Designing a nanobody against ribosomal protein L30

The target is the bacterial 50S ribosomal protein L30: MANTAGSRVLRITLKRSGIGCPRYQRETLRGLGLTRLGKTTTRHDSPSLQGRLRTVRHLIEVCEHES

The starting nanobody is: QVQLVESGGGLVQAGGSLRLSCAASGNIDNIQSVGWYRQTPGSQRELVATIDYDDGNWAGNTNYVDSVKGRFTISGDNAKNTVYLQMSSLKPEDTAVYYCNLITLDDYNKKVYVYWGQGTQVTVSS

Modelled complex:
Amino acid sequence: MANTAGSRVLRITLKRSGIGCPRYQRETLRGLGLTRLGKTTTRHDSPSLQGRLRTVRHLIEVCEHES
Amino acid sequence: QVQLVESGGGLVQAGGSLRLSCAASGNIDNIQSVGWYRQTPGSQRELVATIDYDDGNWAGNTNYVDSVKGRFTISGDNAKNTVYLQMSSLKPEDTAVYYCNLITLDDYNKKVYVYWGQGTQVTVSS
Repeated sequence: MANTAGSRVLRITLKRSGIGCPRYQRETLRGLGLTRLGKTTTRHDSPSLQGRLRTVRHLIEVCEHES
Repeated sequence: QVQLVESGGGLVQAGGSLRLSCAASGNIDNIQSVGWYRQTPGSQRELVATIDYDDGNWAGNTNYVDSVKGRFTISGDNAKNTVYLQMSSLKPEDTAVYYCNLITLDDYNKKVYVYWGQGTQVTVSS
């Protein structure tokens, strides 16, 4: 039985295509595993992740994991 | 159904190294990411490192908390369903119980599952 206080998980969905976006945005999507429209991936929240999400914020939807 | 077992902890002198293992067993589908967390008495669990699963392997992004960058390395072995945390240049402040955490996604229901191991103690003496 684990104490999970302080851990946070984000569900990330690609809502708009990265086609036509600058290379750094397309590379960010690939690193997030968002390789096709509508795909969902899940990641541990971290300052690094937040930076990546900000880079592609206009293309994605982010939800906190309810648990 | 899914079980995570951490191992590799122990007592080590400052400057030493340890390699933690997180072995996953059971019926595991659609792995998303593994993280290592640590916890000291009286504190919340702190995220230490993560490795993302991408295209059937551990080739995704890795992330580290600043205090361990350059000292810890996270990696995975698909064949063994095991993720490792190589800890080098250990300091007394790294003393904690280390937990691994596995995230999976049920693609049908878009439901996220989070699994925790029982933890392994790492003690770094000065």

The site on L30 centers on a strand running from Thr40 to His44 and a neighboring strand carrying Val9 and Arg11, with helices and loops around them. All structures and outcomes here come from computational prediction and may differ from real binding.

Residues are numbered sequentially along each chain, without an antibody numbering scheme. Every substitution is in the nanobody, and each round is compared with the template, the best design so far. The first template is the starting nanobody, which has no reliable placement on L30.

Round 1. Gly35 to Leu in CDR1 comes with Thr50 to Asp in CDR2. Neither original residue has a known partner. Is binding up, down or flat? Prediction: down. The variant also lacks a reliable placement, so contacts cannot tell us whether the added bulk or the negative charge is responsible.

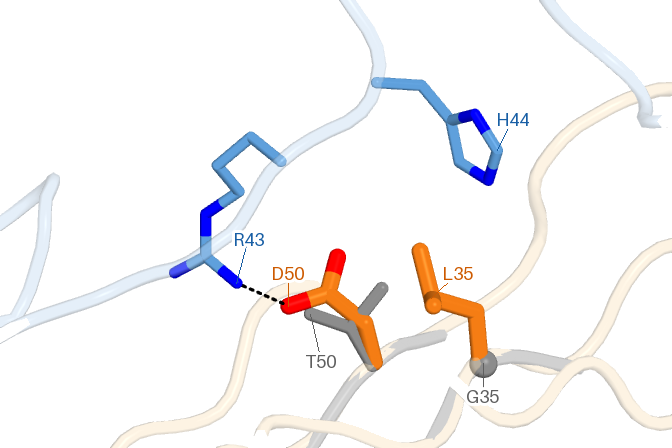
Gly35 to Leu and Thr50 to Asp near target Arg43 and His44, with old side chains gray, new ones orange and target residues blue. Each close-up shows one of several predicted models, with close polar atoms joined by dashes; the text goes by what most predictions agree on, which may be fewer bonds.

Round 2. Would Thr50 to Arg and Tyr53 to Arg, at CDR2 positions with no established contacts, disrupt binding? Prediction: yes, binding is disrupted. The nanobody remains unplaced. Extra positive charge may suit this arginine-rich target poorly, though that is only an inference.

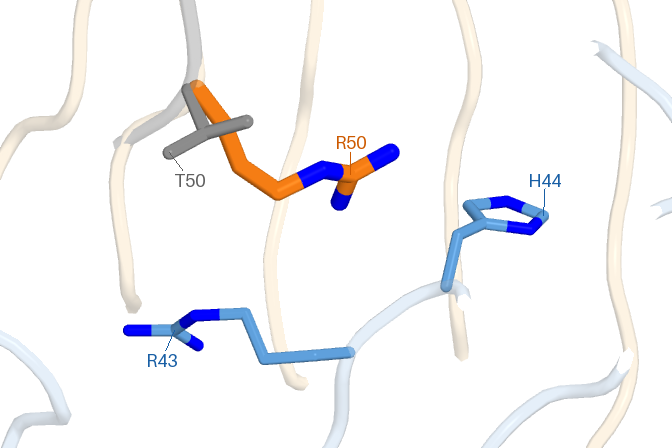
Thr50 to Arg, shown with target Arg43 and His44.

Round 3. Val112 in CDR3, also without a known partner, changes to Trp. Will this variant bind worse? Prediction: yes, worse. The large indole ring brings no trustworthy binding arrangement, leaving the cause unclear.

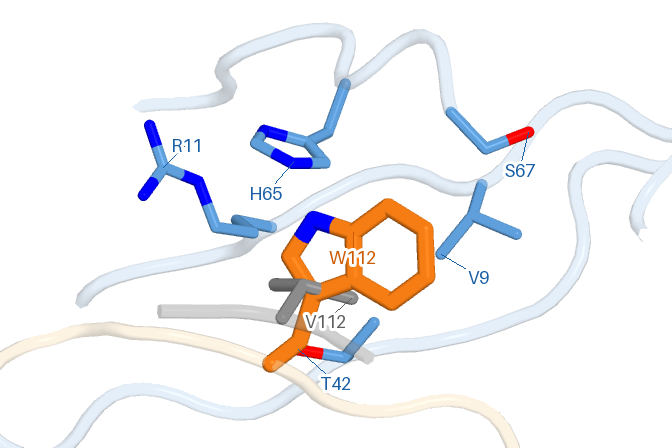
Val112 to Trp among target Val9, Arg11, Thr42, His65 and Ser67.

Round 4. Is Thr50 to Arg on its own something I'd regret ordering? Prediction: probably, since binding gets worse. There are still no contacts to read, but this long, positive side chain is unfavorable even without the Tyr53 substitution.

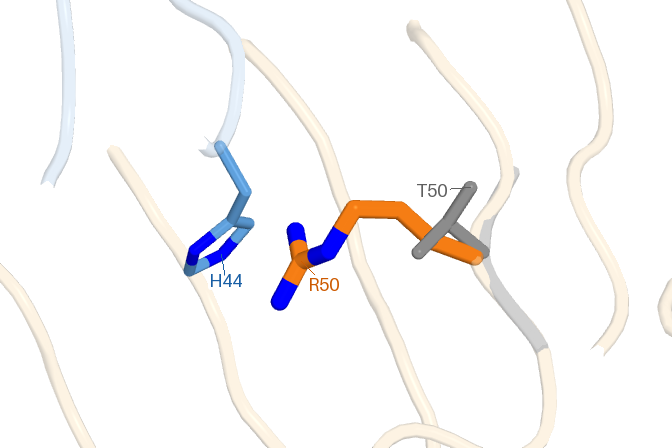
Thr50 to Arg beside target His44.

Round 5. If Gln32 to Arg in CDR1 and Asp52 to Gly in CDR2 were made, both at positions with undefined contacts, would binding suffer? Prediction: yes, it would. The model again cannot settle on an interface. Both substitutions make the nanobody more positive, which may count against it.

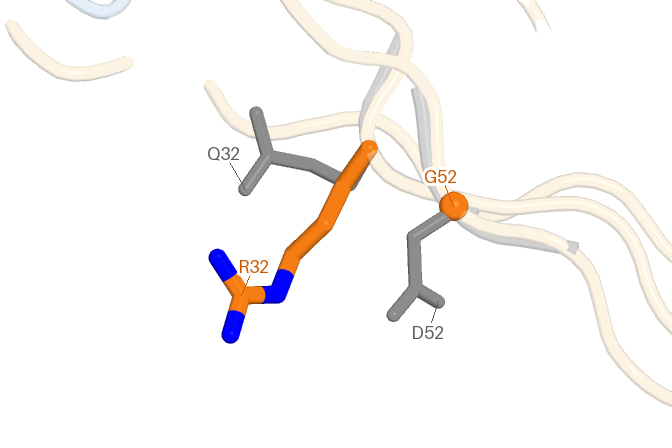
Gln32 to Arg and Asp52 to Gly, with no target residue near enough to draw.

Round 6. Ser33 in CDR1 has no assigned partner either. What should we expect from Ser33 to Met together with Asp52 to Gly? Prediction: probably weaker binding. No dependable interface appears. Losing Asp52 is common to this round and the previous one, but neither isolates its effect.

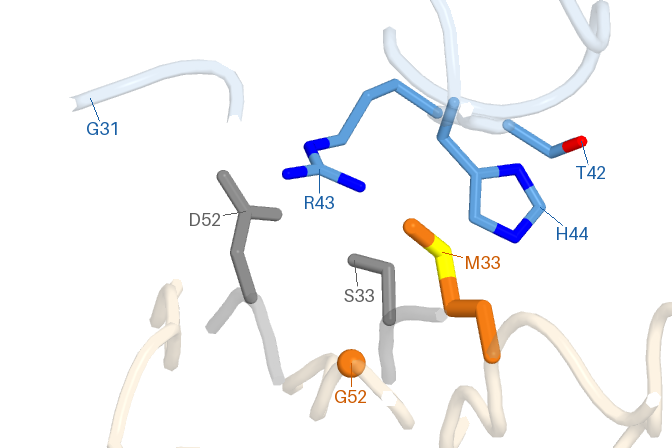
Ser33 to Met and Asp52 to Gly near target Gly31, Thr42, Arg43 and His44.

Round 7. Val112 to Gln swaps a small hydrophobic side chain, its contacts still unknown, for a longer polar one. Up, down or flat? Prediction: down. The placement stays uncertain and offers no explanation.

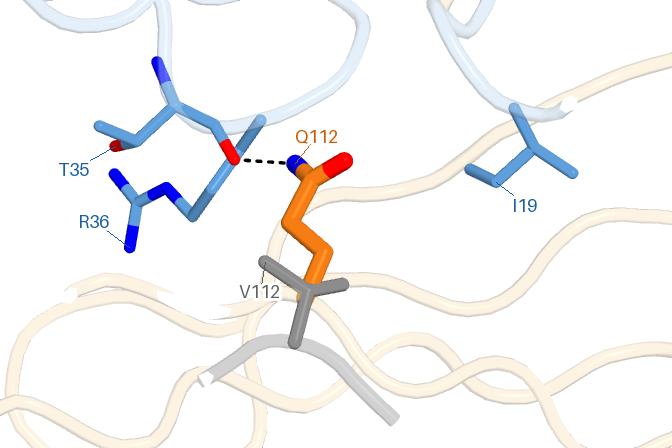
Val112 to Gln with target Ile19, Thr35 and Arg36.

Round 8. Would Val112 to His, at the same position, disrupt binding? Prediction: no, binding looks undisturbed. The nanobody is still not reliably docked. His is tolerated where Trp and Gln are not, so neither size nor polarity alone sorts these results. The template keeps Val.

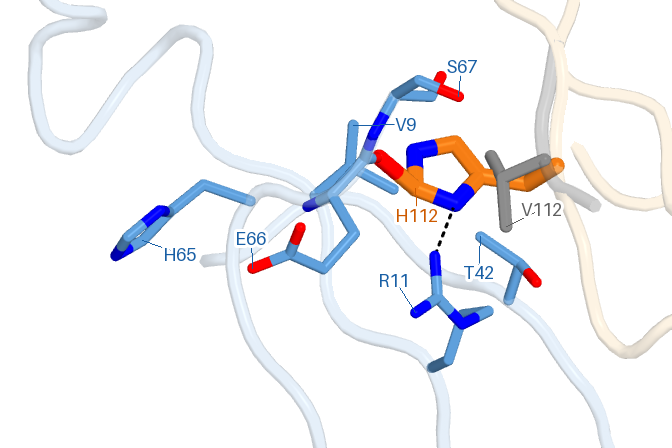
Val112 to His among target Val9, Arg11, Thr42 and His65.

Round 9. Gln32 to Ile and Ser33 to Asp alter adjacent CDR1 residues with no defined contacts. Is this variant going to bind worse? Prediction: yes, worse. No interface emerges to explain why, but adding negative charge is evidently no guarantee against this basic target.

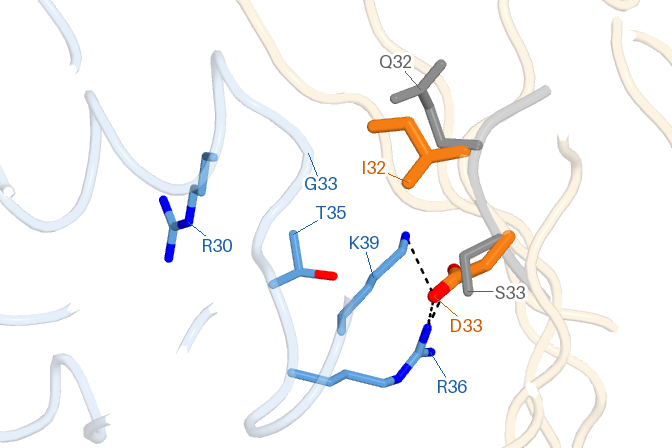
Gln32 to Ile and Ser33 to Asp near target Arg30, Thr35, Arg36 and Lys39.

Round 10. Would I regret ordering Thr50 to Asn with Lys110 to Leu in CDR3, replacing residues whose partners are unknown? Prediction: not really, as binding is about unchanged. Contacts do become readable: Asn50 rests against target His44, and the Leu110 backbone hydrogen-bonds to target Arg11. That bond needs no particular side chain, and the pair is not carried forward.

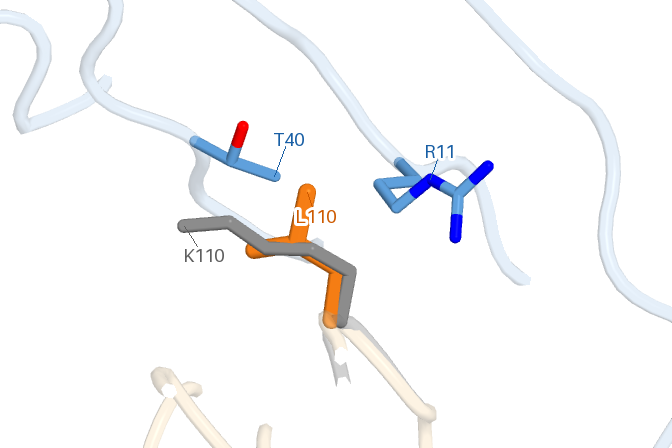
Lys110 to Leu beside target Arg11 and Thr40.

Round 11. If Val114, a CDR3 residue with no established contact, became Ser, would binding suffer? Prediction: no, it would improve. Ser114 lies against Ser67, the target's last residue, and hydrogen-bonds to it. A small hydroxyl side chain plausibly suits this polar chain end better than valine does. This variant becomes the template, now with a defined interface.

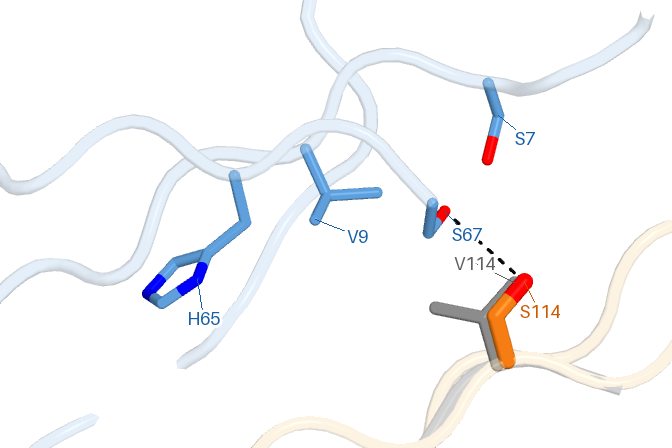
Val114 to Ser with target Ser7, Val9, His65 and Ser67.

Round 12. Ile103 to Leu and Asp107 to Glu both fall in CDR3. Ile103 sits on target Val9, Thr42 and His44, while Asp107 only grazes target Thr40. What might the pair do to binding? Prediction: strengthen it greatly. Leu103 keeps those partners and adds target Arg43, whereas Glu107 merely brushes target Arg36, Lys39 and Thr40. Some contacts with target Ala5, Ser7 and His65 disappear elsewhere. Leucine's branching may fit across the strands better, and glutamate may reach closer to positive charge, but their shares cannot be separated. Both join the template.

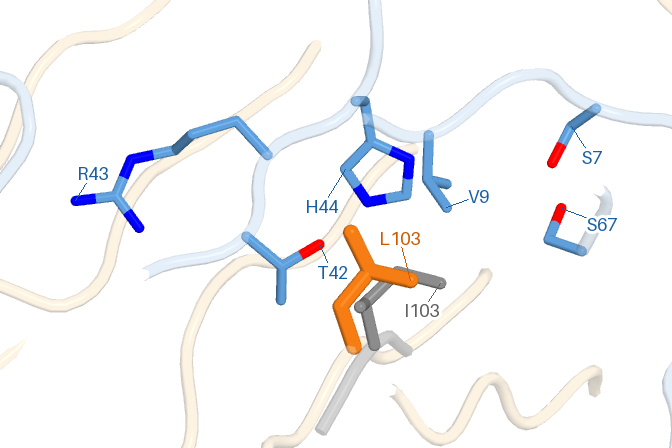
Ile103 to Leu against target Val9, Thr42, Arg43 and His44.

Round 13. Val112 now rests on target Arg11 and Thr42. Is binding after Val112 to Phe up, down or flat? Prediction: flat. The ring also reaches target Val9, His65 and Ser67, but nanobody Ser114 stops packing against Ser67. The gains and the loss may cancel, so Val stays.

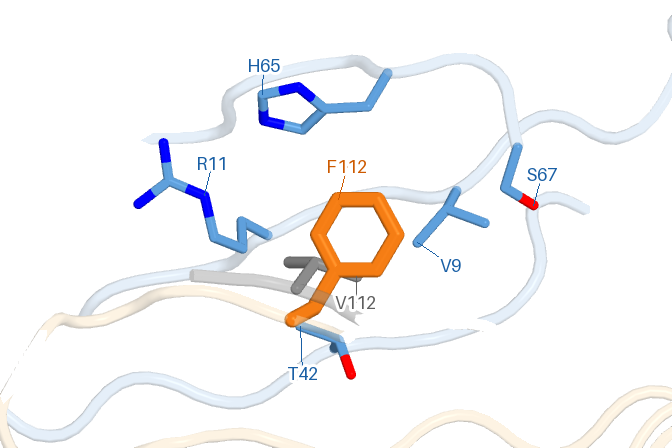
Val112 to Phe among target Val9, Arg11, Thr42, His65 and Ser67.

Round 14. Asp54 in CDR2 forms a salt bridge with target Arg30. Asn101 in CDR3 packs against target His44 and hydrogen-bonds to it through its backbone. Would Asp54 to Leu with Asn101 to Ser disrupt binding? Prediction: no, it enhances binding. Leu54 only skims target Arg30, Gly31 and Gly33, but nanobody Asp55 takes over the salt bridge. Ser101 keeps the backbone bond while giving up the packing. Nanobody Ser33 and Asn63 gain contact with target Arg43 and Ser46 respectively, suggesting that the interface settles more snugly. The template takes both substitutions.

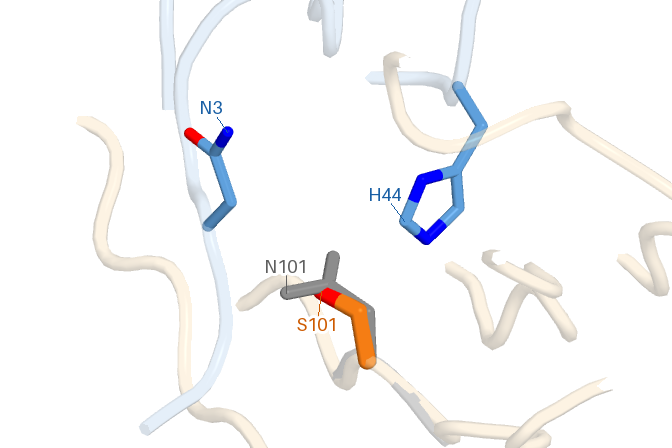
Asn101 to Ser with target Asn3 and His44.

Round 15. Leu54 to Glu and Ser101 to Gln revisit that light contact near target Arg30 and that backbone bond to target His44. Will the variant bind worse? Prediction: yes, worse. Glu54 hardly meets Arg30 and forms no salt bridge. Gln101 packs against His44 and hydrogen-bonds to it and to target Ser67, and new hydrogen bonds appear elsewhere. However, nanobody Ser33, Tyr37 and Leu47 lose their packing on target Arg43, His44 and Ser46 respectively. The longer side chain at 101 may unsettle its neighbors, though Glu54 could contribute.

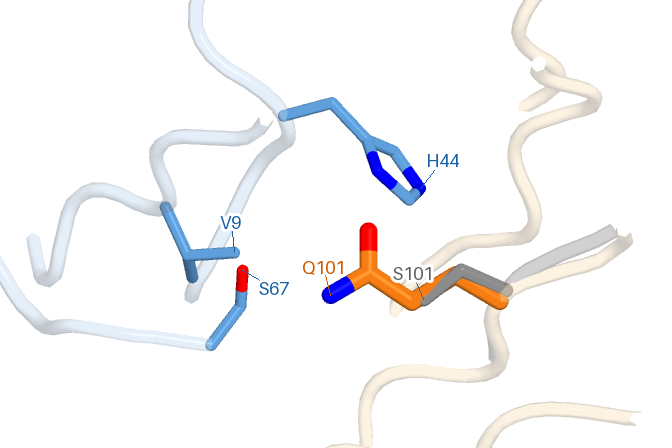
Ser101 to Gln with target Val9, His44 and Ser67.

Round 16. Ser33 and Asp52 both lie against target Arg43, and Asp52 forms a salt bridge with it. Is Ser33 to Tyr with Asp52 to Thr an order I'd regret? Prediction: very likely, as binding gets far worse. The model can no longer place the nanobody reliably. Crowding Arg43 with a ring while removing its charge partner is a plausible cause.

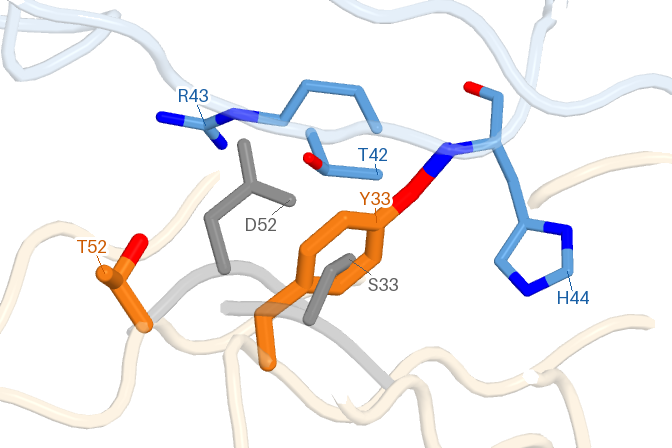
Ser33 to Tyr and Asp52 to Thr near target Thr42, Arg43 and His44.

Round 17. Asp52 pairs with target Arg43, and Leu103 spans target Val9 and Thr42 through His44. If Asp52 to Asn and Leu103 to Ala were made, would binding suffer? Prediction: yes, it would. Neutral Asn52 still touches Arg43 but loses the salt bridge, and Ala103 reaches only Val9. A new hydrogen bond from nanobody Ser33 to the target His44 backbone apparently cannot make up for the lost charge and packing.

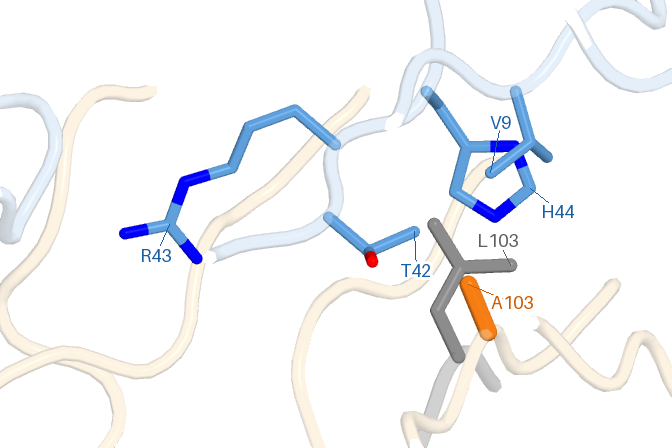
Leu103 to Ala facing target Val9, Thr42, Arg43 and His44.

Round 18. Leu103 covers that same patch, and Leu105, also in CDR3, rests on target Thr40. What would you expect from Leu103 to Lys with Leu105 to Phe? Prediction: much weaker binding. The defined interface is lost. Lysine would put a positive charge on a packing surface near target Arg43, and phenylalanine may be too bulky, so either could be responsible.

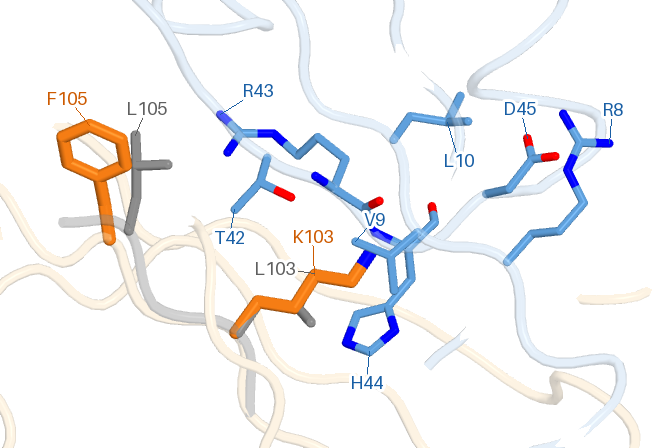
Leu103 to Lys and Leu105 to Phe near target Val9, Thr42, Arg43 and His44.

Round 19. Val34 in CDR1 only grazes target His44, to which Ser101 makes its backbone bond. Is binding after Val34 to Leu and Ser101 to Thr up, down or flat? Prediction: down. Leu34 remains marginal, and Thr101 keeps the bond while adding packing on His44. Nanobody Asn63 loses contact with target Ser46. Extra bulk may shift the fit, although these small changes explain the drop only weakly.

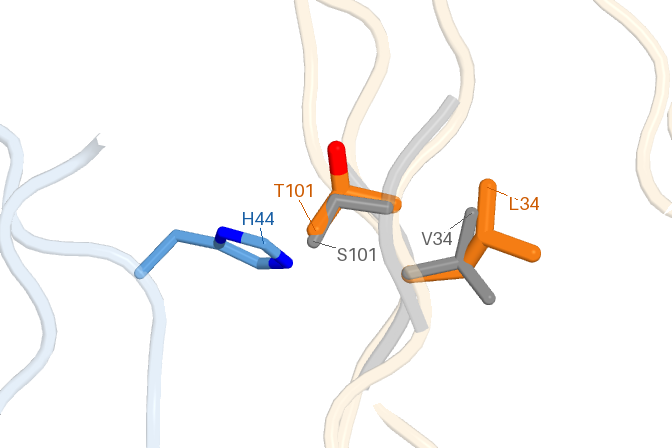
Val34 to Leu and Ser101 to Thr beside target His44.

The best design overall is the template from round 14, which has a confidently modelled interface and is predicted to bind far better than the start. It carries Asp54 to Leu, Asn101 to Ser, Ile103 to Leu, Asp107 to Glu and Val114 to Ser.

Its sequence is: QVQLVESGGGLVQAGGSLRLSCAASGNIDNIQSVGWYRQTPGSQRELVATIDYLDGNWAGNTNYVDSVKGRFTISGDNAKNTVYLQMSSLKPEDTAVYYCSLLTLDEYNKKVYSYWGQGTQVTVSS

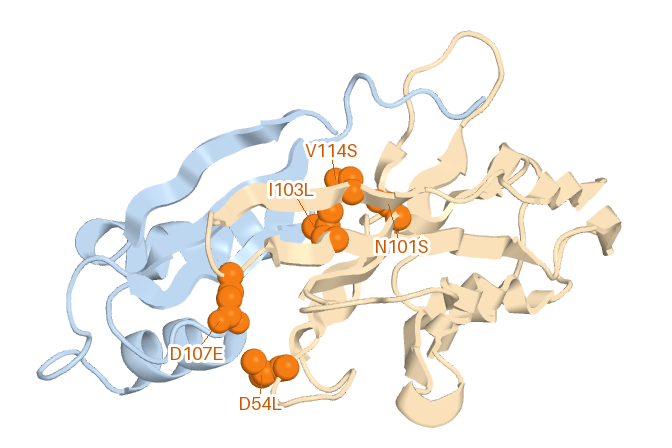
The final complex, with L30 pale blue, the nanobody pale orange and side chains that differ from the start as orange spheres.

The predictions favor a binder that grips the target strand from Thr40 to His44. On the nanobody, that means a medium hydrophobic side chain, Leu103, across target Val9 and Thr42 through His44, flanked by Leu105 on target Thr40 and Val112 on target Arg11 and Thr42. Nanobody Gln32 hydrogen-bonds to the target Thr42 backbone. Target His44 takes backbone bonds from the small Gly35 and Ser101, with Tyr37 and Thr50 packed alongside.

The target's arginines are best met, in these models, by well-placed acidic or polar groups: nanobody Asp52 for Arg43, with a small Ser33 beside it, Asp55 for Arg30, Asn63 for Arg52, and the Lys110 backbone for Arg11. Ser is also preferred over Val at nanobody position 114, although its bond to target Ser67 is not among the final contacts.

The predictions argue against Arg at nanobody position 50 and Trp or Gln at 112. On the weaker evidence of paired substitutions, they also discourage removing the charge at 52, shrinking or charging 103, and adding bulk at 33, 35 or 101. Extra contacts tend not to pay when they displace existing ones.